Interviewer: The target is a type II toxin-antitoxin system RelE/ParE family toxin from Nocardia: MRLEFAKAELRSLWESEAFRINGLAPETVTAFRRKVQLLEAASSEMELRNFRSLNLEKLKGDRQGQYSIRLTRKWRLILQFETDDIGRTVLILELCDYH

The starting binder is a nanobody, numbered sequentially along its chain: EVQLVESGGGVVQPGGSLRLSCAASGSTSHVHFMAWYRQAPGKQRELVALINRDGTPLSADSVKGRFTISRVNAKDTVYLQMNSLRPEDTALYYCYMSRRERGKISRYWGQGTLVTVSS

Here is the predicted structure of the unmutated complex.
Amino acid sequence: MRLEFAKAELRSLWESEAFRINGLAPETVTAFRRKVQLLEAASSEMELRNFRSLNLEKLKGDRQGQYSIRLTRKWRLILQFETDDIGRTVLILELCDYH
Amino acid sequence: EVQLVESGGGVVQPGGSLRLSCAASGSTSHVHFMAWYRQAPGKQRELVALINRDGTPLSADSVKGRFTISRVNAKDTVYLQMNSLRPEDTALYYCYMSRRERGKISRYWGQGTLVTVSS
């Protein structure tokens, strides 16, 4: 899928191997890059269901219409999926602490 | 400027094994990841397995434990070891390479190698 980022720091984390976010452990950065790579490689959210280690979940309440994937036990990545004339796009919204 | 050539496809009985190879020519610097995709007749192309730059593999659940993607150091070659093959694995298998240089992504596809699983 085409990747879009809602936050410049997430885009920088994806695009630059040297970029770091304060308070984010190296294993979380590694998981982010590996799982965003999978989002890019997959053609749709339906295909992501073939990778249960992602823990793709549809969110409710204030986040209705959004999805999450698990990066680590502590961190999730919040997503939204859109279709346009050029295909399916995943919008990477934010990195969320899971408590 | 990158060309990918697949080999190792063929006809095999259910429960059999095949090893697909993909040789890259042109350049291996700045490889972002390599992958195998497949397309069965009348279906969309699907991701089967990928291997990232650090050599960490990932496989789709439908082939997990049966298919293993690997990459040989010092060669621009990626493999797909396919064990316990089933008729539903019948497809045209494509090698894929993504390169990433200075934020630019370049994508390369092979021509595909046919795998047929039938009795």

Designer: All the structures and binding effects discussed here are predicted by computation, and none is measured.

Interviewer: Is the swap T28I in the binder good or bad for binding?

Designer: Good, by prediction, so it enters the working design. Position 28 lies in CDR1, and neither the polar threonine nor the greasier isoleucine keeps a lasting contact with the target. The contacts don't explain this gain.

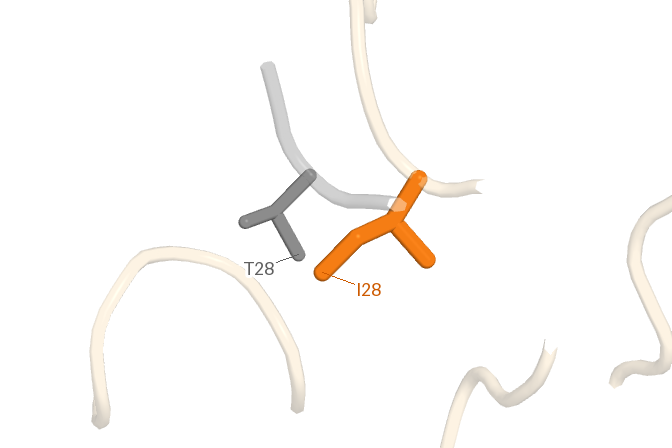
T28I is shown with the old side chain gray and the new one orange; target residues, blue in close-ups, are too distant to appear here. Throughout, dashed lines are the polar contacts of just the one model drawn; the text goes by what most predictions agree on, which may be fewer bonds.

Interviewer: Should the H32K design bind worse than the working design?

Designer: Yes, it is predicted to bind far worse. In CDR1, H32 rests against the target's W14 and hydrogen bonds to its Q37 and E40. With lysine, the binder has no reliable placement on the target. A flexible, charged chain may be a poor substitute for a compact ring that both packs and hydrogen bonds.

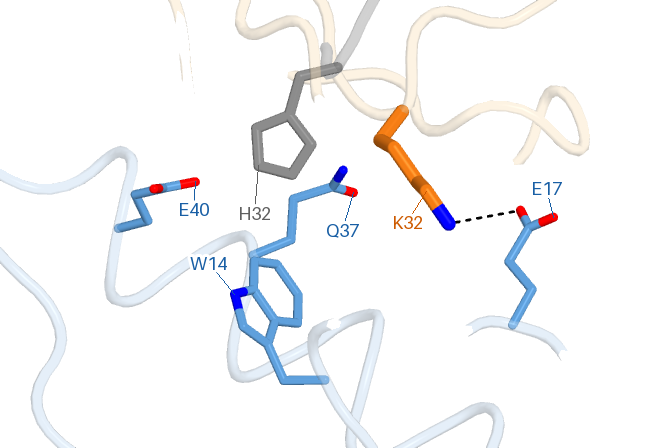
H32K is shown with target residues W14, E17, Q37 and E40.

Interviewer: Would N52R strengthen the binder's grip?

Designer: No, it weakens the predicted grip. N52, in CDR2, lies against the target's R34. Arginine keeps that contact and adds hydrogen bonds to the R34 backbone and target Q37, but it also brings two positive charges together. Binder H32 gains contact with Q37, while binder L50 loses target L38. Repulsion and lost packing plausibly outweigh the new bonds.

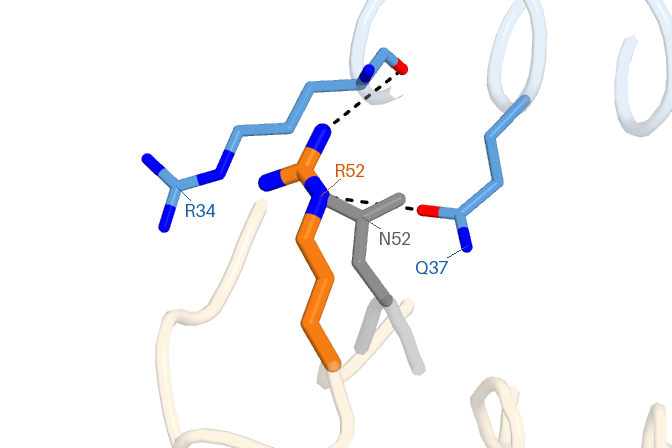
N52R is shown with target residues R34 and Q37.

Interviewer: True or false: relative to the working design, R100L would favor binding.

Designer: False; it is expected to disfavor binding. In this comparison, both arginine and leucine at this CDR3 position only graze the target's W14. Binder N52 loses its contact with target R34, so the effect may be indirect, but the local contacts offer little explanation.

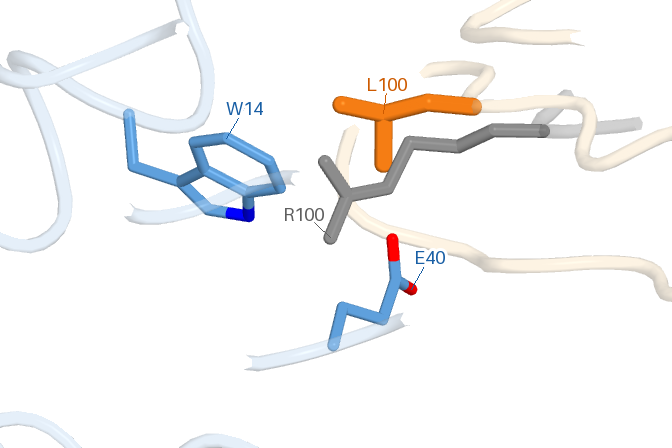
R100L is shown with target residues W14 and E40.

Interviewer: Would the S59P design be preferred for engaging the target?

Designer: No, the working design is predicted to bind better. Serine and proline at this CDR2 position both just brush the target's F51. In the binder's framework, D61 loses its packing against F51, although Y37 gains some against target A41. Proline restricts the backbone and removes serine's hydroxyl, and either change might unsettle the neighboring residues.

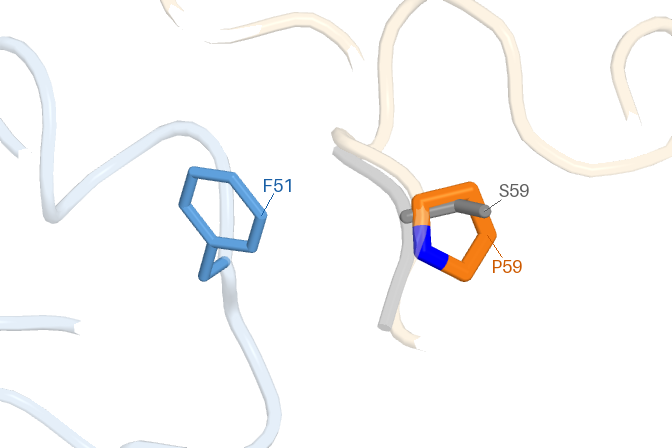
S59P is shown with target residue F51.

Interviewer: Could D54Q cost the binder some of its grip?

Designer: Yes, the modelled grip loosens greatly. D54, in CDR2, forms a salt bridge with the target's R34, whereas neutral glutamine hydrogen bonds to target E17. Binder N52 also loses its packing on R34, and binder T56 its hydrogen bond to it. The aspartate seems to organize this cluster, and a new contact between binder F33 and target E40 does not make up for it.

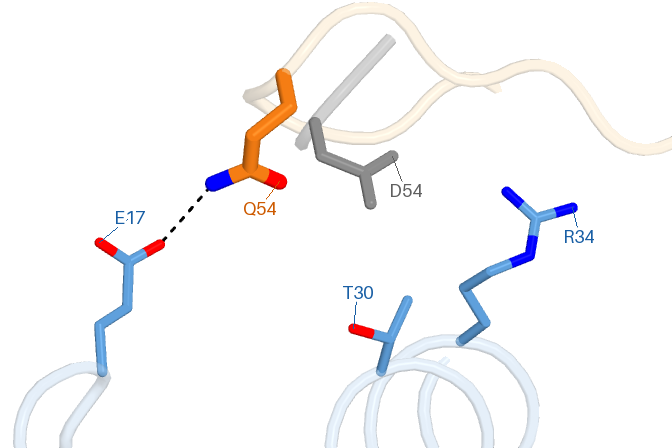
D54Q is shown with target residues E17, T30 and R34.

Interviewer: Good or bad for binding: F33K?

Designer: Bad, and by a large predicted margin. The ring of F33, in CDR1, lies against Q37 and A41 on a target helix. The lysine design yields no trustworthy bound structure, so its contacts are unknown. My inference is that this patch needs a broad ring over it and tolerates a buried charge poorly.

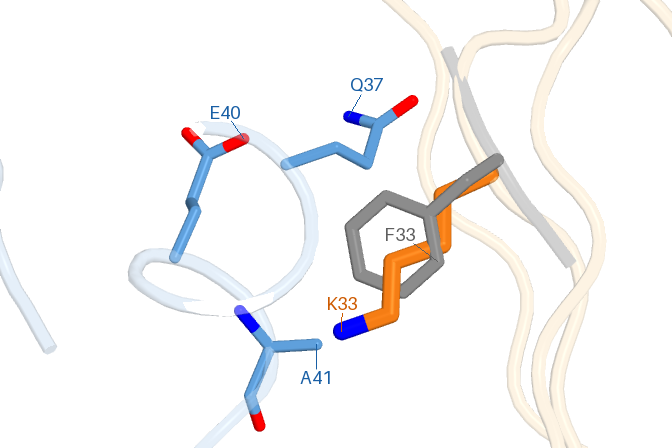
F33K is laid onto the earlier design's pose, with target residues Q37, E40 and A41.

Interviewer: Should we expect S59T to bind worse than the working design?

Designer: Yes, it is computed to be worse. Threonine, like serine, hardly reaches the target's F51. Yet three binder contacts with target R34 disappear: the packing of N52, the salt bridge of D54 and the hydrogen bond of T56. Since threonine and proline both do harm, CDR2 may need a small, unbranched residue here to hold its shape.

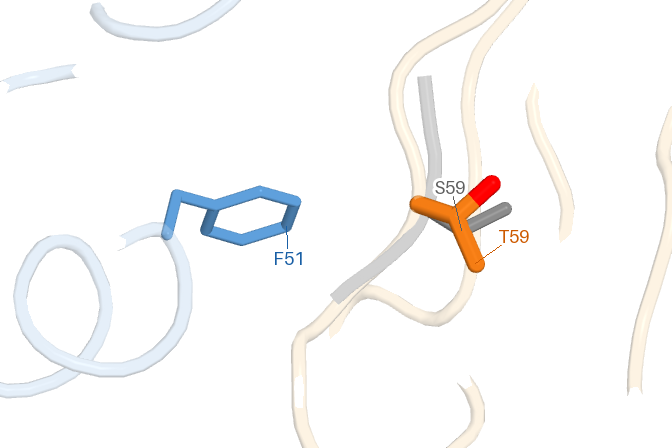
S59T is shown with target residue F51.

Interviewer: Would H32Q and I105K together strengthen the grip?

Designer: No, predicted binding stays roughly where it was, and neither swap is kept. Glutamine preserves the packing of binder H32 against target W14 but drops the hydrogen bonds to target Q37 and E40. In CDR3, I105 only skims E40, while lysine lies against it and forms a salt bridge, and binder R100 gains a bridge to it too. Gains and losses may cancel, but this design cannot separate them.

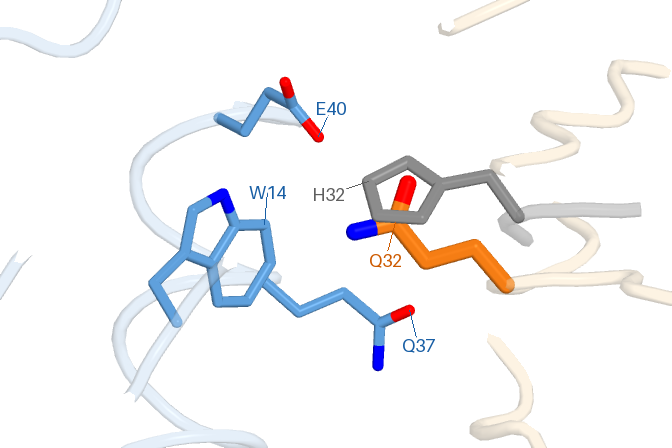
H32Q is shown with target residues W14, Q37 and E40.

Interviewer: True or false: T56G would favor binding.

Designer: False; the prediction is weaker binding. T56, in CDR2, both packs against the target's R34 and hydrogen bonds to it. Glycine has no side chain and scarcely meets R34. Binder D54 also loses its salt bridge there, and binder H32 its packing against target W14. The threonine appears to support more than its own contacts.

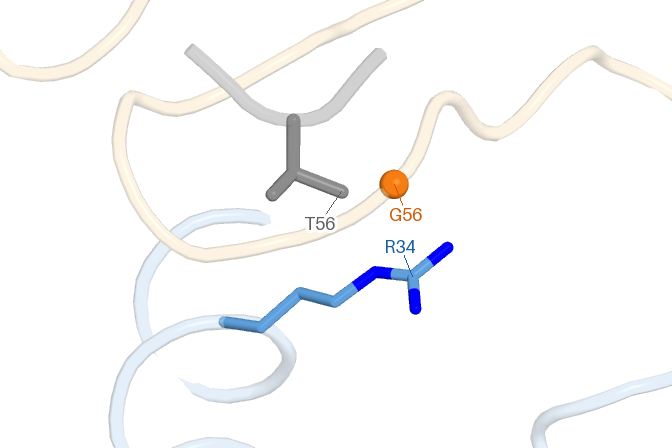
T56G is shown with target residue R34.

Interviewer: Would a design with F33Y and L58D be preferred over the working design?

Designer: Yes, it is predicted to bind better, and both swaps join T28I in the working design. Tyrosine keeps the ring against target Q37 and A41 and adds a hydrogen bond to target E40, which its hydroxyl makes possible. In CDR2, L58 touches target L38 and F51; aspartate keeps L38, gives up F51 and hydrogen bonds to target S53.

Binder H32 also gains packing against Q37, while target R34 loses the packing of binder N52, the salt bridge of D54 and the hydrogen bond of T56. The new contacts seem to repay those losses, though neither swap can take the credit alone.

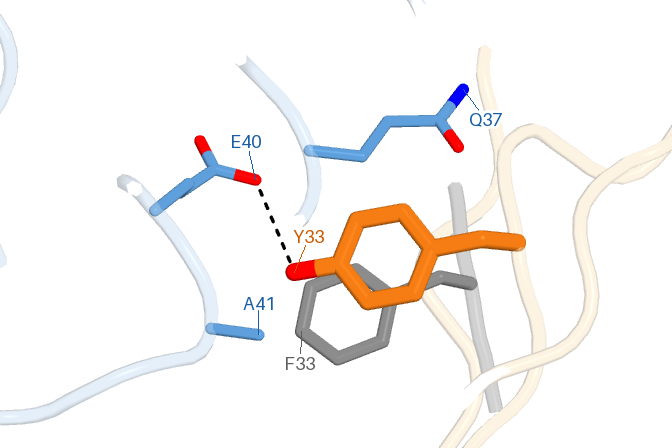
F33Y is shown with target residues Q37, E40 and A41.

Interviewer: Could S98L cost the binder some grip?

Designer: Yes, the computed grip loosens. S98, in CDR3, makes only glancing contact with the target's E40. Leucine presses against it, and binder R100 gains packing on target W14. More contact need not help: a greasy group beside a carboxylate may displace water without offering a hydrogen bond in return.

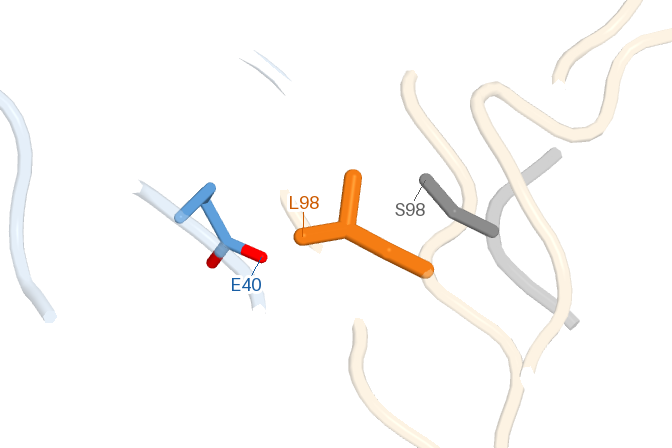
S98L is shown with target residue E40.

Interviewer: Is I105T good or bad for binding?

Designer: Good in the predictions, and it is carried forward. In the working design, binder I105 leans on target W14, whereas the smaller, polar threonine has no persistent target contact. Binder R100 gains packing against W14 and gives up its packing and backbone hydrogen bond with target E15. Threonine may leave room for the arginine to settle against the tryptophan ring.

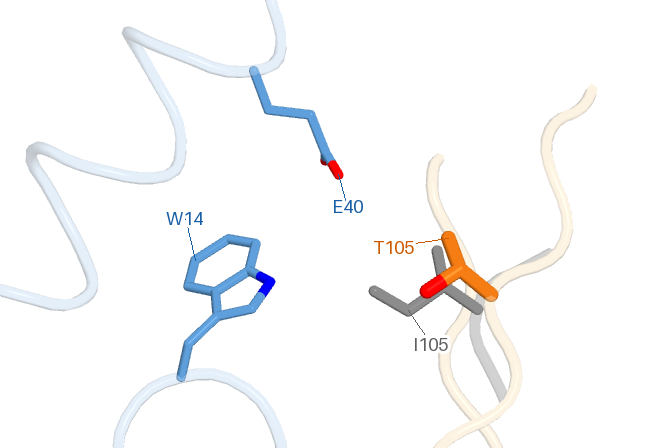
I105T is shown with target residues W14 and E40.

Interviewer: On this working design, should T56G make binding worse?

Designer: No, predicted binding is about the same, and threonine stays. Binder T56 now only rests against target R34, and glycine reduces that to a light touch. The hydrogen bond and the neighboring salt bridge that this swap disrupts in the earlier design are already absent, which probably leaves less to lose. The cost of a swap depends on the design around it.

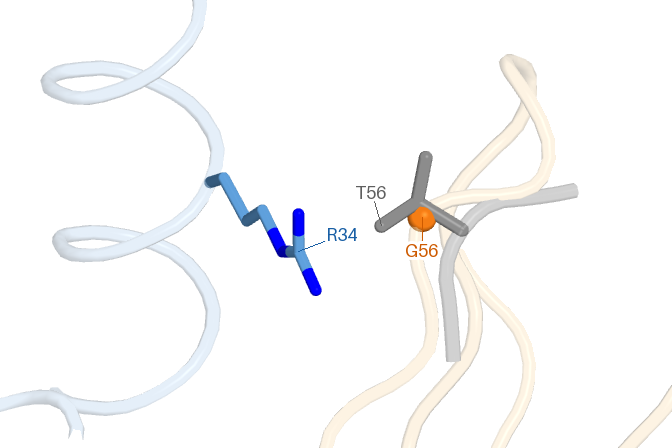
T56G is shown beside the target's R34.

Interviewer: Would L50D with S59T strengthen the binder's hold?

Designer: No, the predicted hold is far weaker. In CDR2, L50 sits against target Q37 and L38, while S59 just grazes target N50 and F51. The pair leaves no dependable bound arrangement to inspect. Burying an aspartate against the target's leucine is a likely penalty, but S59T is harmful alone in an earlier design, so the blame may be shared.

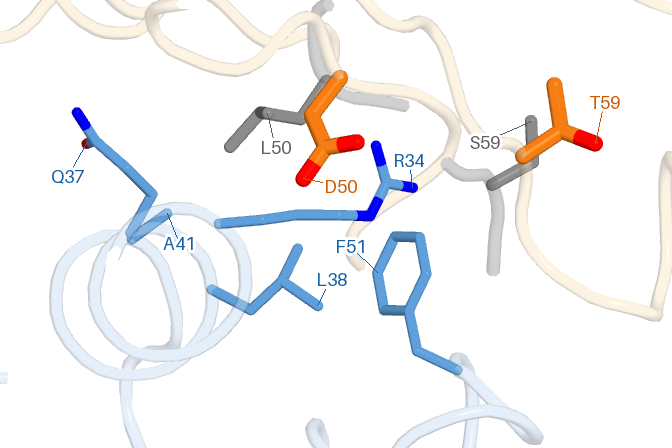
L50D and S59T are shown with target residues R34, Q37, L38, A41 and F51.

Interviewer: True or false: H32K with P57A would favor binding.

Designer: False; the pair is predicted to disfavor it. Binder H32 packs against target W14 and Q37 and hydrogen bonds to Q37, while lysine makes only a hydrogen bond to the W14 backbone. Binder R100 loses its own bond to that backbone. In CDR2, P57 has no stable target contact, and alanine gains a backbone hydrogen bond to target R34. Losing the histidine ring may be the main cost, as H32K alone suggests, but the effect of P57A is not isolated.

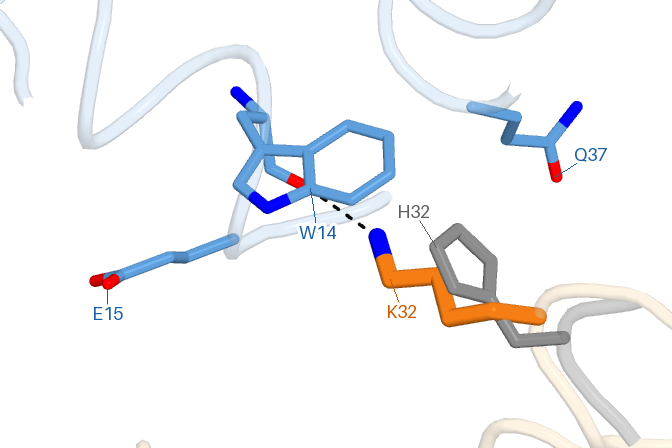
H32K is shown with target residues W14, E15 and Q37.

Interviewer: Which design comes out best overall?

Designer: The one carrying T28I, F33Y, L58D and I105T. It is predicted to bind far better than the starting nanobody, and its interface is modelled with confidence. Its sequence is: EVQLVESGGGVVQPGGSLRLSCAASGSISHVHYMAWYRQAPGKQRELVALINRDGTPDSADSVKGRFTISRVNAKDTVYLQMNSLRPEDTALYYCYMSRRERGKTSRYWGQGTLVTVSS

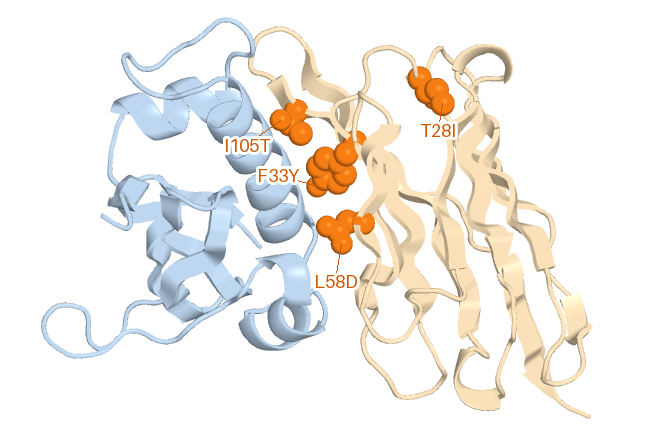
The final complex is shown with the target pale blue, the binder pale orange and the side chains of T28I, F33Y, L58D and I105T as orange spheres.

Interviewer: What does this target want from a binder?

Designer: The predictions favor rings and nonpolar side chains against its helices. That means histidine at binder position 32 for target W14 and Q37, an aromatic ring at 33 for target Q37 and A41, and probably leucine at 50 for target Q37 and L38. Tyrosine at 33 also reaches target E40, and is favored together with aspartate at 58.

The binder's framework carries another part of the modelled interface, though no swap tests it. Its Y37, L47 and A60 cover target A41 and F51, and its D61 bonds to target N50 and R52. Binder arginines complete the site, with R53 pairing with target E17, R107 with target E40, and R100 lying against target W14.

The predictions also favor isoleucine at binder position 28, serine at 59 and threonine at 105, despite little or no direct contact. They disfavor lysine in place of the rings at 32 and 33, a positive charge at 52 beside target R34, and leucine at 98 or 100. Aspartate at 50 is suspect too. Where binder D54 and T56 make polar bonds to R34, the predictions favor keeping those bonds unless other contacts replace them.